# Side-chain replacements in a minibinder against a YorD domain protein

The target was the bacteriophage SP-beta YorD domain-containing protein from Bacillus cereus.

Target sequence: MRIYILVRDDIVVAYSEDIYLDGSIEMYIEEIPNDLIDGYYKLINGEIVIDEILKEEILNSQKPPVLDEPKPNEVDVLKQQNAFLTKQVAELNLSNKVLAQQQASLLKILAEKGIL

Starting binder sequence: SLGEPIQALEITPKVKDDDGNEFELLLNVNVYLPKPNTFTILIDVYDADDPDGEPVTVTVNFPSPSQELLLDLQVQAIEKAIKKGKEEVIRRRQ

The two are predicted to dock like this:
Amino acid sequence: MRIYILVRDDIVVAYSEDIYLDGSIEMYIEEIPNDLIDGYYKLINGEIVIDEILKEEILNSQKPPVLDEPKPNEVDVLKQQNAFLTKQVAELNLSNKVLAQQQASLLKILAEKGIL
Amino acid sequence: SLGEPIQALEITPKVKDDDGNEFELLLNVNVYLPKPNTFTILIDVYDADDPDGEPVTVTVNFPSPSQELLLDLQVQAIEKAIKKGKEEVIRRRQ
């Protein structure tokens, strides 16, 4: 199947099956990996390869903190899980604000281009 | 499968056919978060006079972007979706 892959510093940072992305590379592959854009695929010598060190770093950074064994009581475990979930909710709300500000910037650019 | 979009924008750009006649497209520009750290821009392009017709659909997939990269990808996707959708609507009207 044909895809257009955008690469920065050898890392796959976007793809489209439908449109040519400016600066992208046209490739033909049998199947698009479901984790292609998870940040650890690189384009090396015309081939898409996994950087296993980078993959491990990225996957570890996405895990919630694990309470190691010493065995806190259940109340302490729940408090720490609640704190982690509260942080995740706060980070999502901040991302929504940034996306709303970015949509305003997008509308400004589209107006300047005469698309609106 | 994609869930609810985290951003949605509807625009109606005016375009011209080969004879210079103006018509409108209808673009539904959506951004989805189908997985943690995976973003999908999905644009459905319709003839504004036939919004129940089959859309021309374009997609772009990327990880959690910088603000600049997201903006650049959205602008490119919209411009190229307009071109692709315009060409298909012109073809259907012939």

All structures and binding effects described here were inferred by computation, not observed in experiments.

Candidate 1. The V58T/K80M variant looked, in prediction, like a worse binder than the starting design, which remained the incumbent. The binder's helical Lys80 had formed a salt bridge with target Asp22 and a hydrogen bond to the backbone of target Tyr20. Methionine could make neither and, like the new Thr58, retained only target Ile19. Losing these polar links was a plausible cost, although the replacements were not separated.

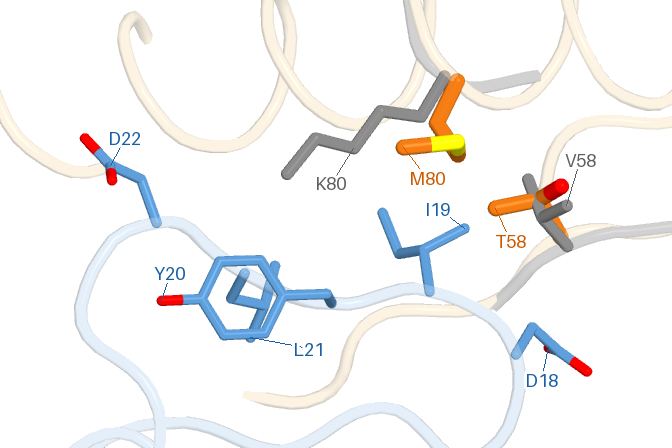
Binder replacements K80M and V58T beside target residues Asp18 to Asp22, with old side chains in gray, new ones in orange and target residues in blue. Dashes in these pictures mark polar contacts in a single prediction; the text counts only contacts that most of the models share.

Candidate 2. Introduced into the incumbent, E79R and K84R produced a large predicted loss in binding. Binder Glu79 had paired with target Lys113, and binder Lys84 had hydrogen-bonded to the backbone of target Asp18. The new complex could not be modelled reliably, so its contacts were unknown. Reversing the charge opposite a lysine may have contributed.

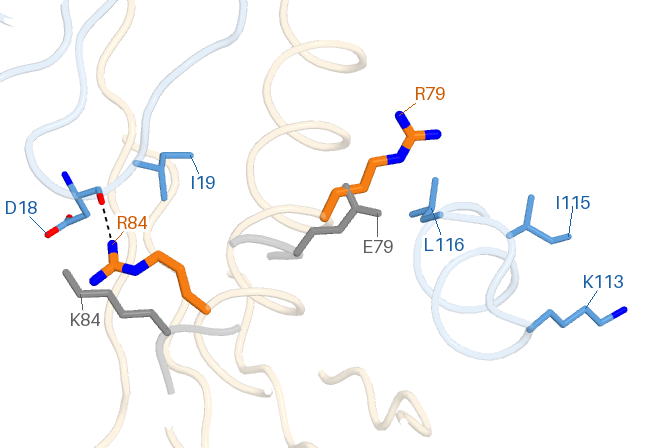
E79R and K84R with target Asp18, Ile19, Lys113, Ile115 and Leu116.

Candidate 3. According to the prediction, I11L, L71I and A77G made the binder worse at holding the target. Binder Leu71 had nestled against Gln102, Ser105, Leu106 and Ile109 of the target helix, which the differently branched isoleucine only grazed. Binder position 11 likewise loosened its contact with target Leu116, while position 77 stayed marginal. Shape apparently mattered as well as hydrophobicity, and glycine may also have weakened the binder's helix.

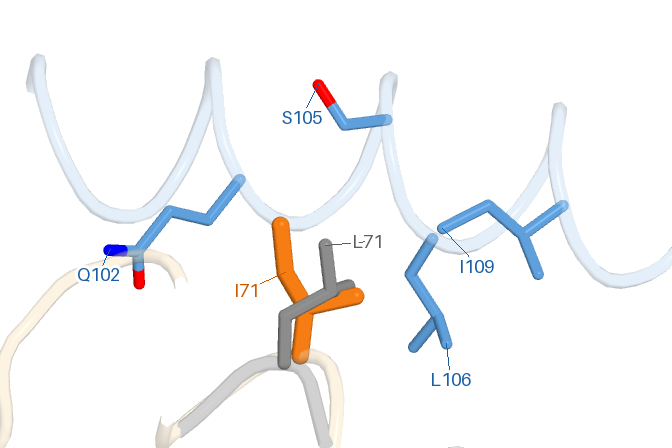
L71I with target Gln102, Ser105, Leu106 and Ile109.

Candidate 4. With T59Y and I82H installed, the binder was expected to prove inferior. Tyrosine at binder strand position 59 preserved the backbone hydrogen bonds to target Ser16 and Asp18 but lost threonine's additional bond to Asp18. Binder His82 still met target Ile115, though with a more polar side chain. Either change could have outweighed the contacts gained elsewhere with target Leu99 and Ile115.

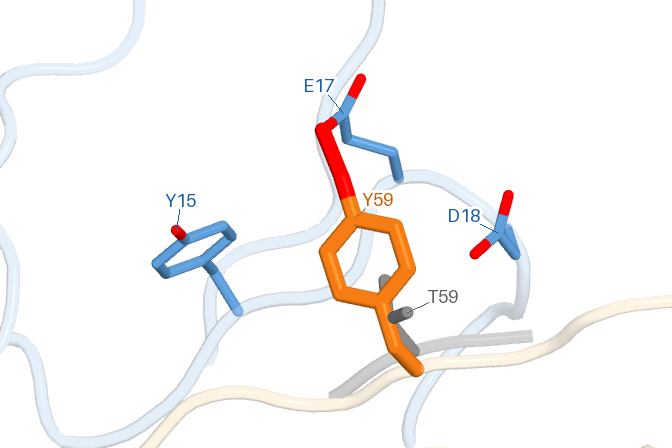
T59Y with target Tyr15, Glu17 and Asp18.

Candidate 5. The N61H/L70M variant looked like a better binder in the prediction and became the incumbent. Like the asparagine before it, binder His61 paired its backbone with target Tyr15 and lay against that residue. Binder Met70 kept leucine's contact with target Gln102. An imidazole ring might suit a tyrosine neighbor better than an amide does, but the unchanged contacts did not explain the gain.

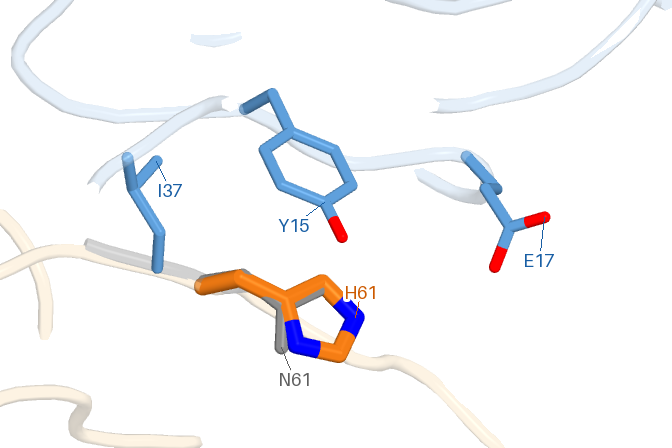
N61H with target Tyr15, Glu17 and Ile37.

Candidate 6. Adding F39H, L69I and K84R produced a predicted loss in binding. Binder positions 39 and 69 remained on the fringe, near target Ile37 and Arg8 respectively, and Arg84 retained lysine's hydrogen bond to the target Asp18 backbone. Binder Thr59 even gained a bond to target Glu17. The contacts offered no clear cause.

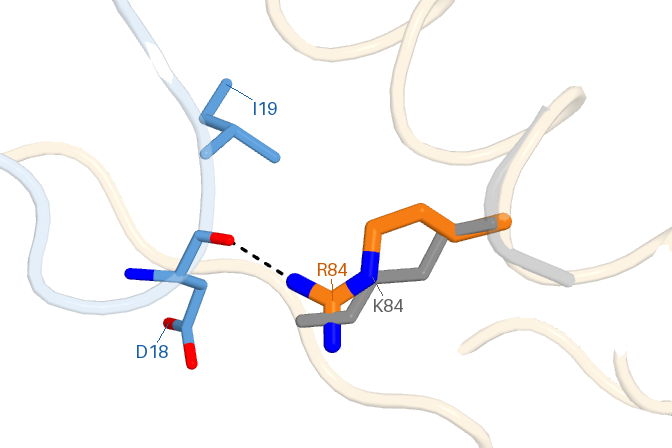
K84R with target Asp18 and Ile19.

Candidate 7. P13K, H61R and L69D were predicted to leave the binder worse at holding the target. Binder Lys13 gained a hydrogen bond to the target Gly114 backbone, Asp69 formed a salt bridge with target Arg8, and Arg61 kept the pairing with target Tyr15. The new polar links thus brought no net benefit, perhaps because charged groups shed water at a cost or because the histidine ring was gone.

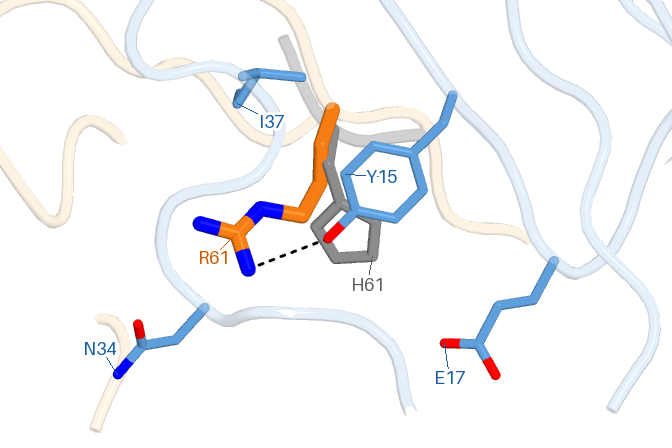
H61R with target Tyr15, Glu17, Asn34 and Ile37.

Candidate 8. Carrying Q7A and E79R, the binder was expected to be inferior to the incumbent. Binder Ala7 lost glutamine's hydrogen bond to the target Leu99 backbone and met target Ala100 and Gln101 instead. Binder Arg79 abandoned target Lys113 for Leu116. The binder shifted, and its first strand lost its hold on target Gln103, Leu107 and Leu116. As in candidate 2, the broken salt bridge was a likely contributor.

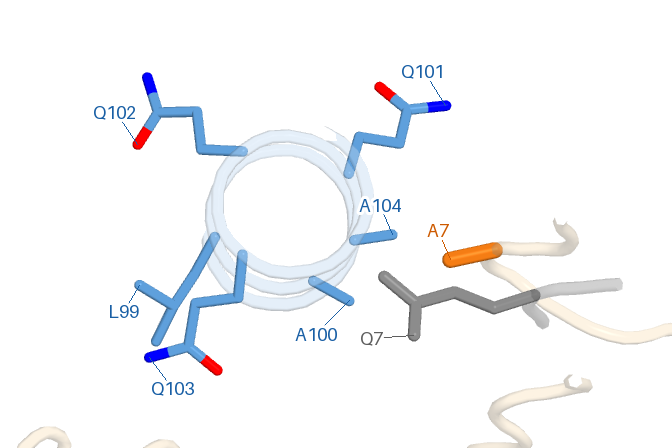
Q7A with target residues Leu99 to Ala104.

Candidate 9. The Q7M/H61N variant appeared, by computation, to be a worse binder than the incumbent. Binder Met7 exchanged the hydrogen bond to target Leu99 for packing against target Leu99, Gln102 and Gln103. Binder Asn61 kept the same contacts with target Tyr15. Since it undid part of candidate 5, the result hinted at a preference for histidine without isolating it.

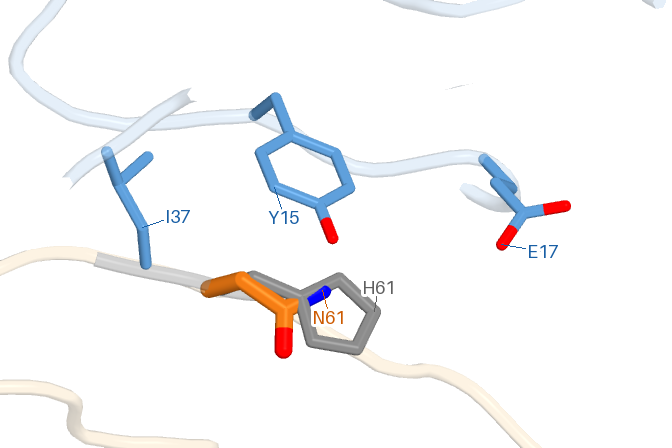
H61N with target Tyr15, Glu17 and Ile37.

Candidate 10. Introduced together, F39Y and P63K produced a predicted gain in binding, and both were carried forward. Binder Pro63 had rested against target Val13 and Ile37, but proline has no backbone NH to donate. Lys63 formed a backbone-to-backbone hydrogen bond with target Val13, extending the strand pairing, and reached target Gly39. Binder Tyr39 only brushed target Ile37, as phenylalanine had, so the new bond was the likelier explanation.

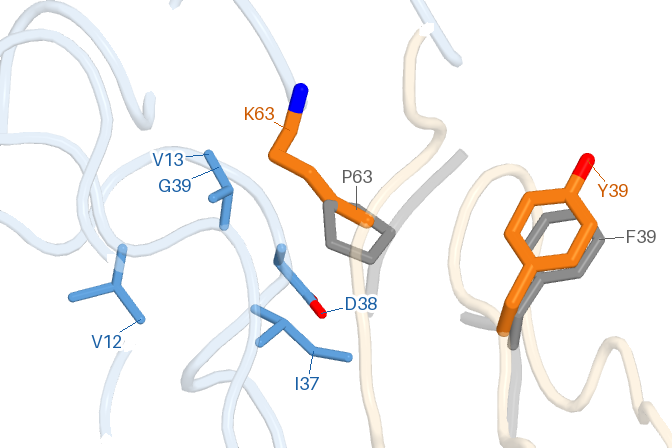
P63K and F39Y with target Val12, Val13, Ile37, Asp38 and Gly39.

Candidate 11. By the prediction, K80L and K84R made the binder far worse at holding the target. Binder Leu80 still touched target Ile19 but forfeited the links to target Tyr20 and Asp22, while Arg84 kept its bond to target Asp18. As in candidate 1, binder Val58 or its replacement lost target Asp18, and binder Val75 lost target Ile109. The repetition suggested that Lys80 helped seat the binder.

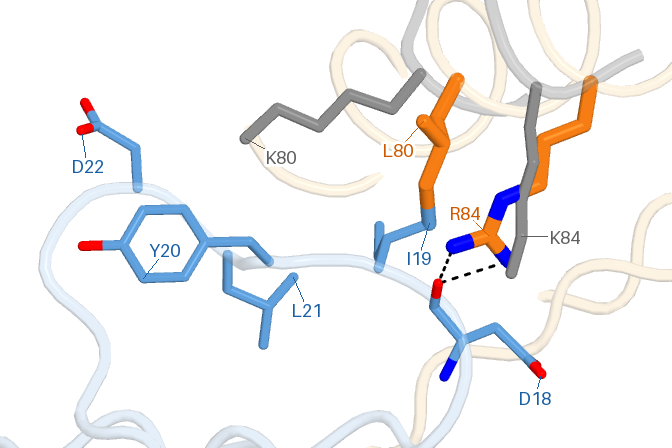
K80L and K84R with target residues Asp18 to Asp22.

Candidate 12. With V60L and H61S in place, the binder was predicted to prove inferior. Binder Val60 had touched both Ile19 and Leu21 of the target, whereas leucine kept only Leu21. Binder Ser61 maintained the pairing with target Tyr15, but neighboring Thr59 lost a hydrogen bond to target Asp18. The compact, beta-branched valine probably fitted this strand better, though removing histidine may also have counted.

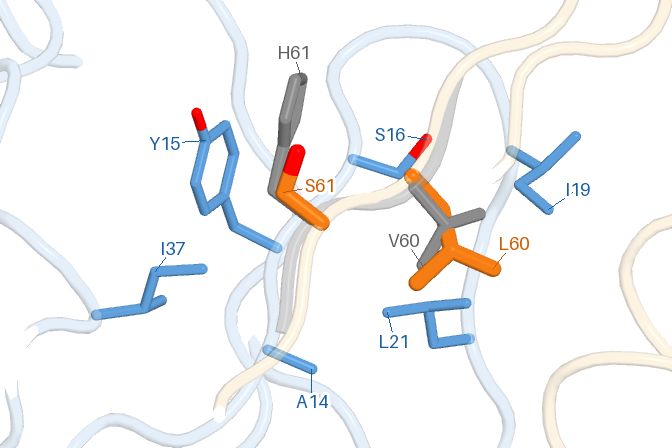
V60L and H61S with target Ala14, Tyr15, Ser16, Ile19, Leu21 and Ile37.

Candidate 13. The I6W/V58L/A77L variant was modelled as a much worse binder than the incumbent. Binder Trp6 found no partner beyond target Leu99, Leu58 lost target Asp18, and Leu77 remained at the margin of target Ile19. Binder Val60 also slipped off Ile19, and binder Lys84 traded its bond to Asp18 for contact with Ile19. The added bulk seemed to disturb the fit around this target loop.

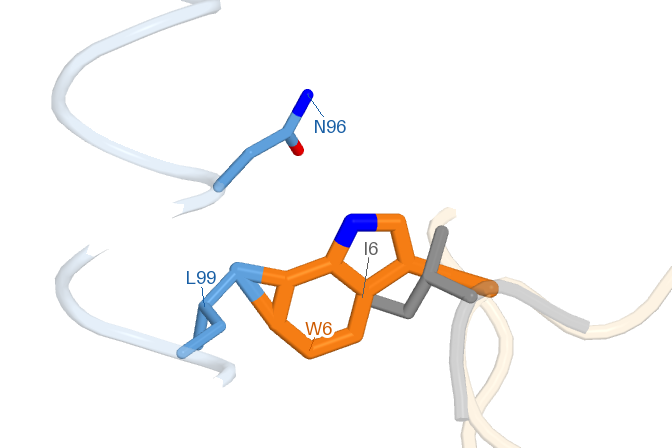
I6W with target Asn96 and Leu99.

Candidate 14. E10Q, T12K and S64G together produced a predicted gain in binding, giving a new incumbent. None of these binder positions touched the target consistently, before or after. Elsewhere, binder Leu69 settled against target Val13, and binder Met70 against target Leu99. The effect was presumably indirect, perhaps through a more positive charge facing an acidic target, or through glycine easing the loop after the paired strand.

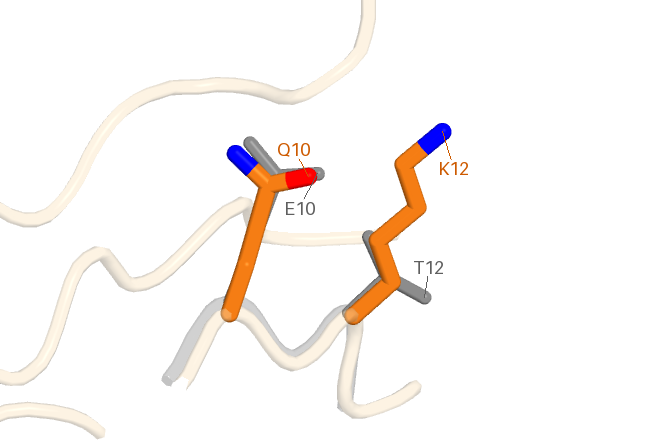
E10Q and T12K on the binder, with no target residue near enough to be drawn.

Candidate 15. According to the computation, D44N and K63P made the binder far worse at holding the target. Binder position 44 had no lasting target contact in either form. Restoring proline at binder position 63 removed the backbone bond to target Val13 and the contact with target Gly39, and binder Leu69 also left Val13. New hydrogen bonds to target Glu17 did not compensate. This mirrored candidate 10 and strengthened the case for a free backbone NH.

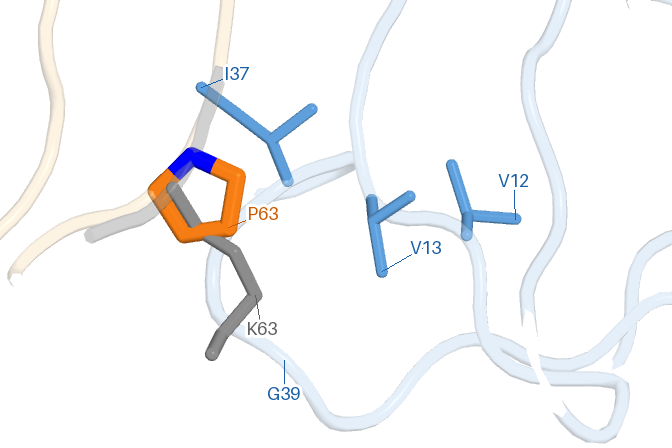
K63P with target Val12, Val13, Ile37 and Gly39.

Candidate 16. With Q7M and M70L installed, the binder was expected to prove about equivalent, and the incumbent was retained. Binder Met7 again exchanged a hydrogen bond for broader packing on the target helix, while Leu70 kept target Gln102 but lost target Leu99. Unless their effects cancelled, both replacements were tolerated, which pointed to position 61 as the main influence in candidates 5 and 9.

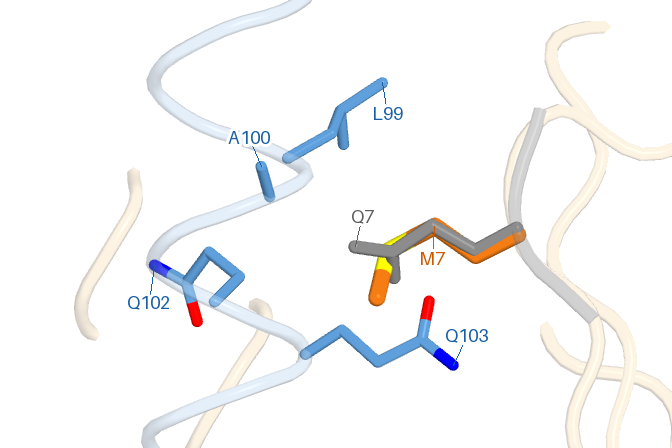
Q7M with target Leu99, Ala100, Gln102 and Gln103.

Candidate 17. The T38S/L69E variant looked like a worse binder in the prediction. Lacking threonine's methyl group, binder Ser38 only skimmed target Ile37. Binder Glu69 lost leucine's contact with target Val13 and found no stable partner, while binder Met70 and Leu73 lost target Leu99 and Leu21, respectively. Reduced nonpolar packing was the probable cause.

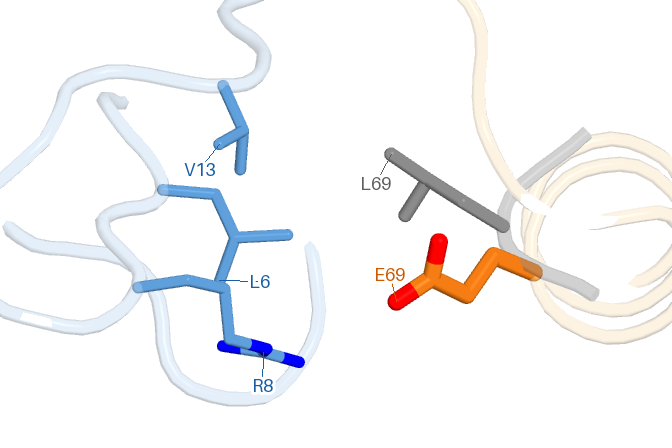
L69E with target Leu6, Arg8 and Val13.

The best design was candidate 14, which combined E10Q, T12K, F39Y, N61H, P63K, S64G and L70M. It was predicted to bind far better than the starting design, with a confidently modelled interface.

Final binder sequence: SLGEPIQALQIKPKVKDDDGNEFELLLNVNVYLPKPNTYTILIDVYDADDPDGEPVTVTVHFKGPSQELMLDLQVQAIEKAIKKGKEEVIRRRQ

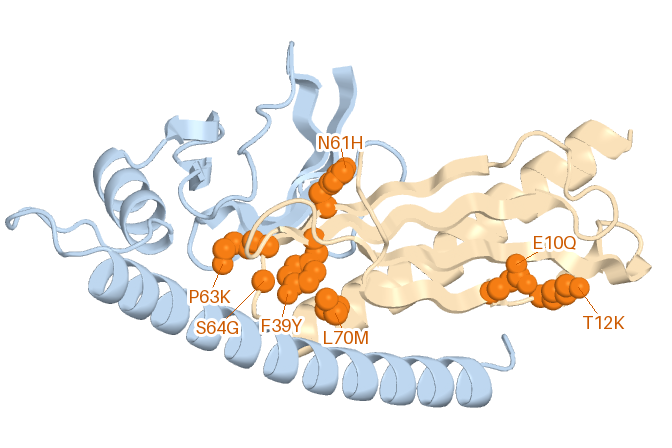
The final complex, with the target in pale blue, the binder in pale orange and side chains that differ from the start as orange spheres.

The predictions favored a binder that paired a strand with the target's Val13 to Asp18 segment through binder positions 59, 61 and 63. The preferred residues were threonine at 59, histidine at 61 and, at 63, lysine with its free backbone NH. Compact valines at binder positions 58 and 60 covered target Ile19, while Thr38 and Leu69 supplied nonpolar surface for target Ile37 and Val13.

Along the target's helix and tail, from Leu99 to Leu116, the modelled interface relied on the binder's aliphatic Ile6, Leu9, Ile11, Leu71, Val75, Ile78 and Ile82. Binder positions 7 and 70 appeared more tolerant. The favored charged residues were binder Glu79 opposite target Lys113 and binder Lys80 opposite target Asp22, with binder Lys84 reaching the target Asp18 backbone.

The predictions disfavored binders with proline at 63, arginine at 79 or 84, a nonpolar residue at 80, an acid at 69, or extra bulk near target Ile19. Because every candidate combined replacements, these preferences were inferences, firmest where the same pattern recurred.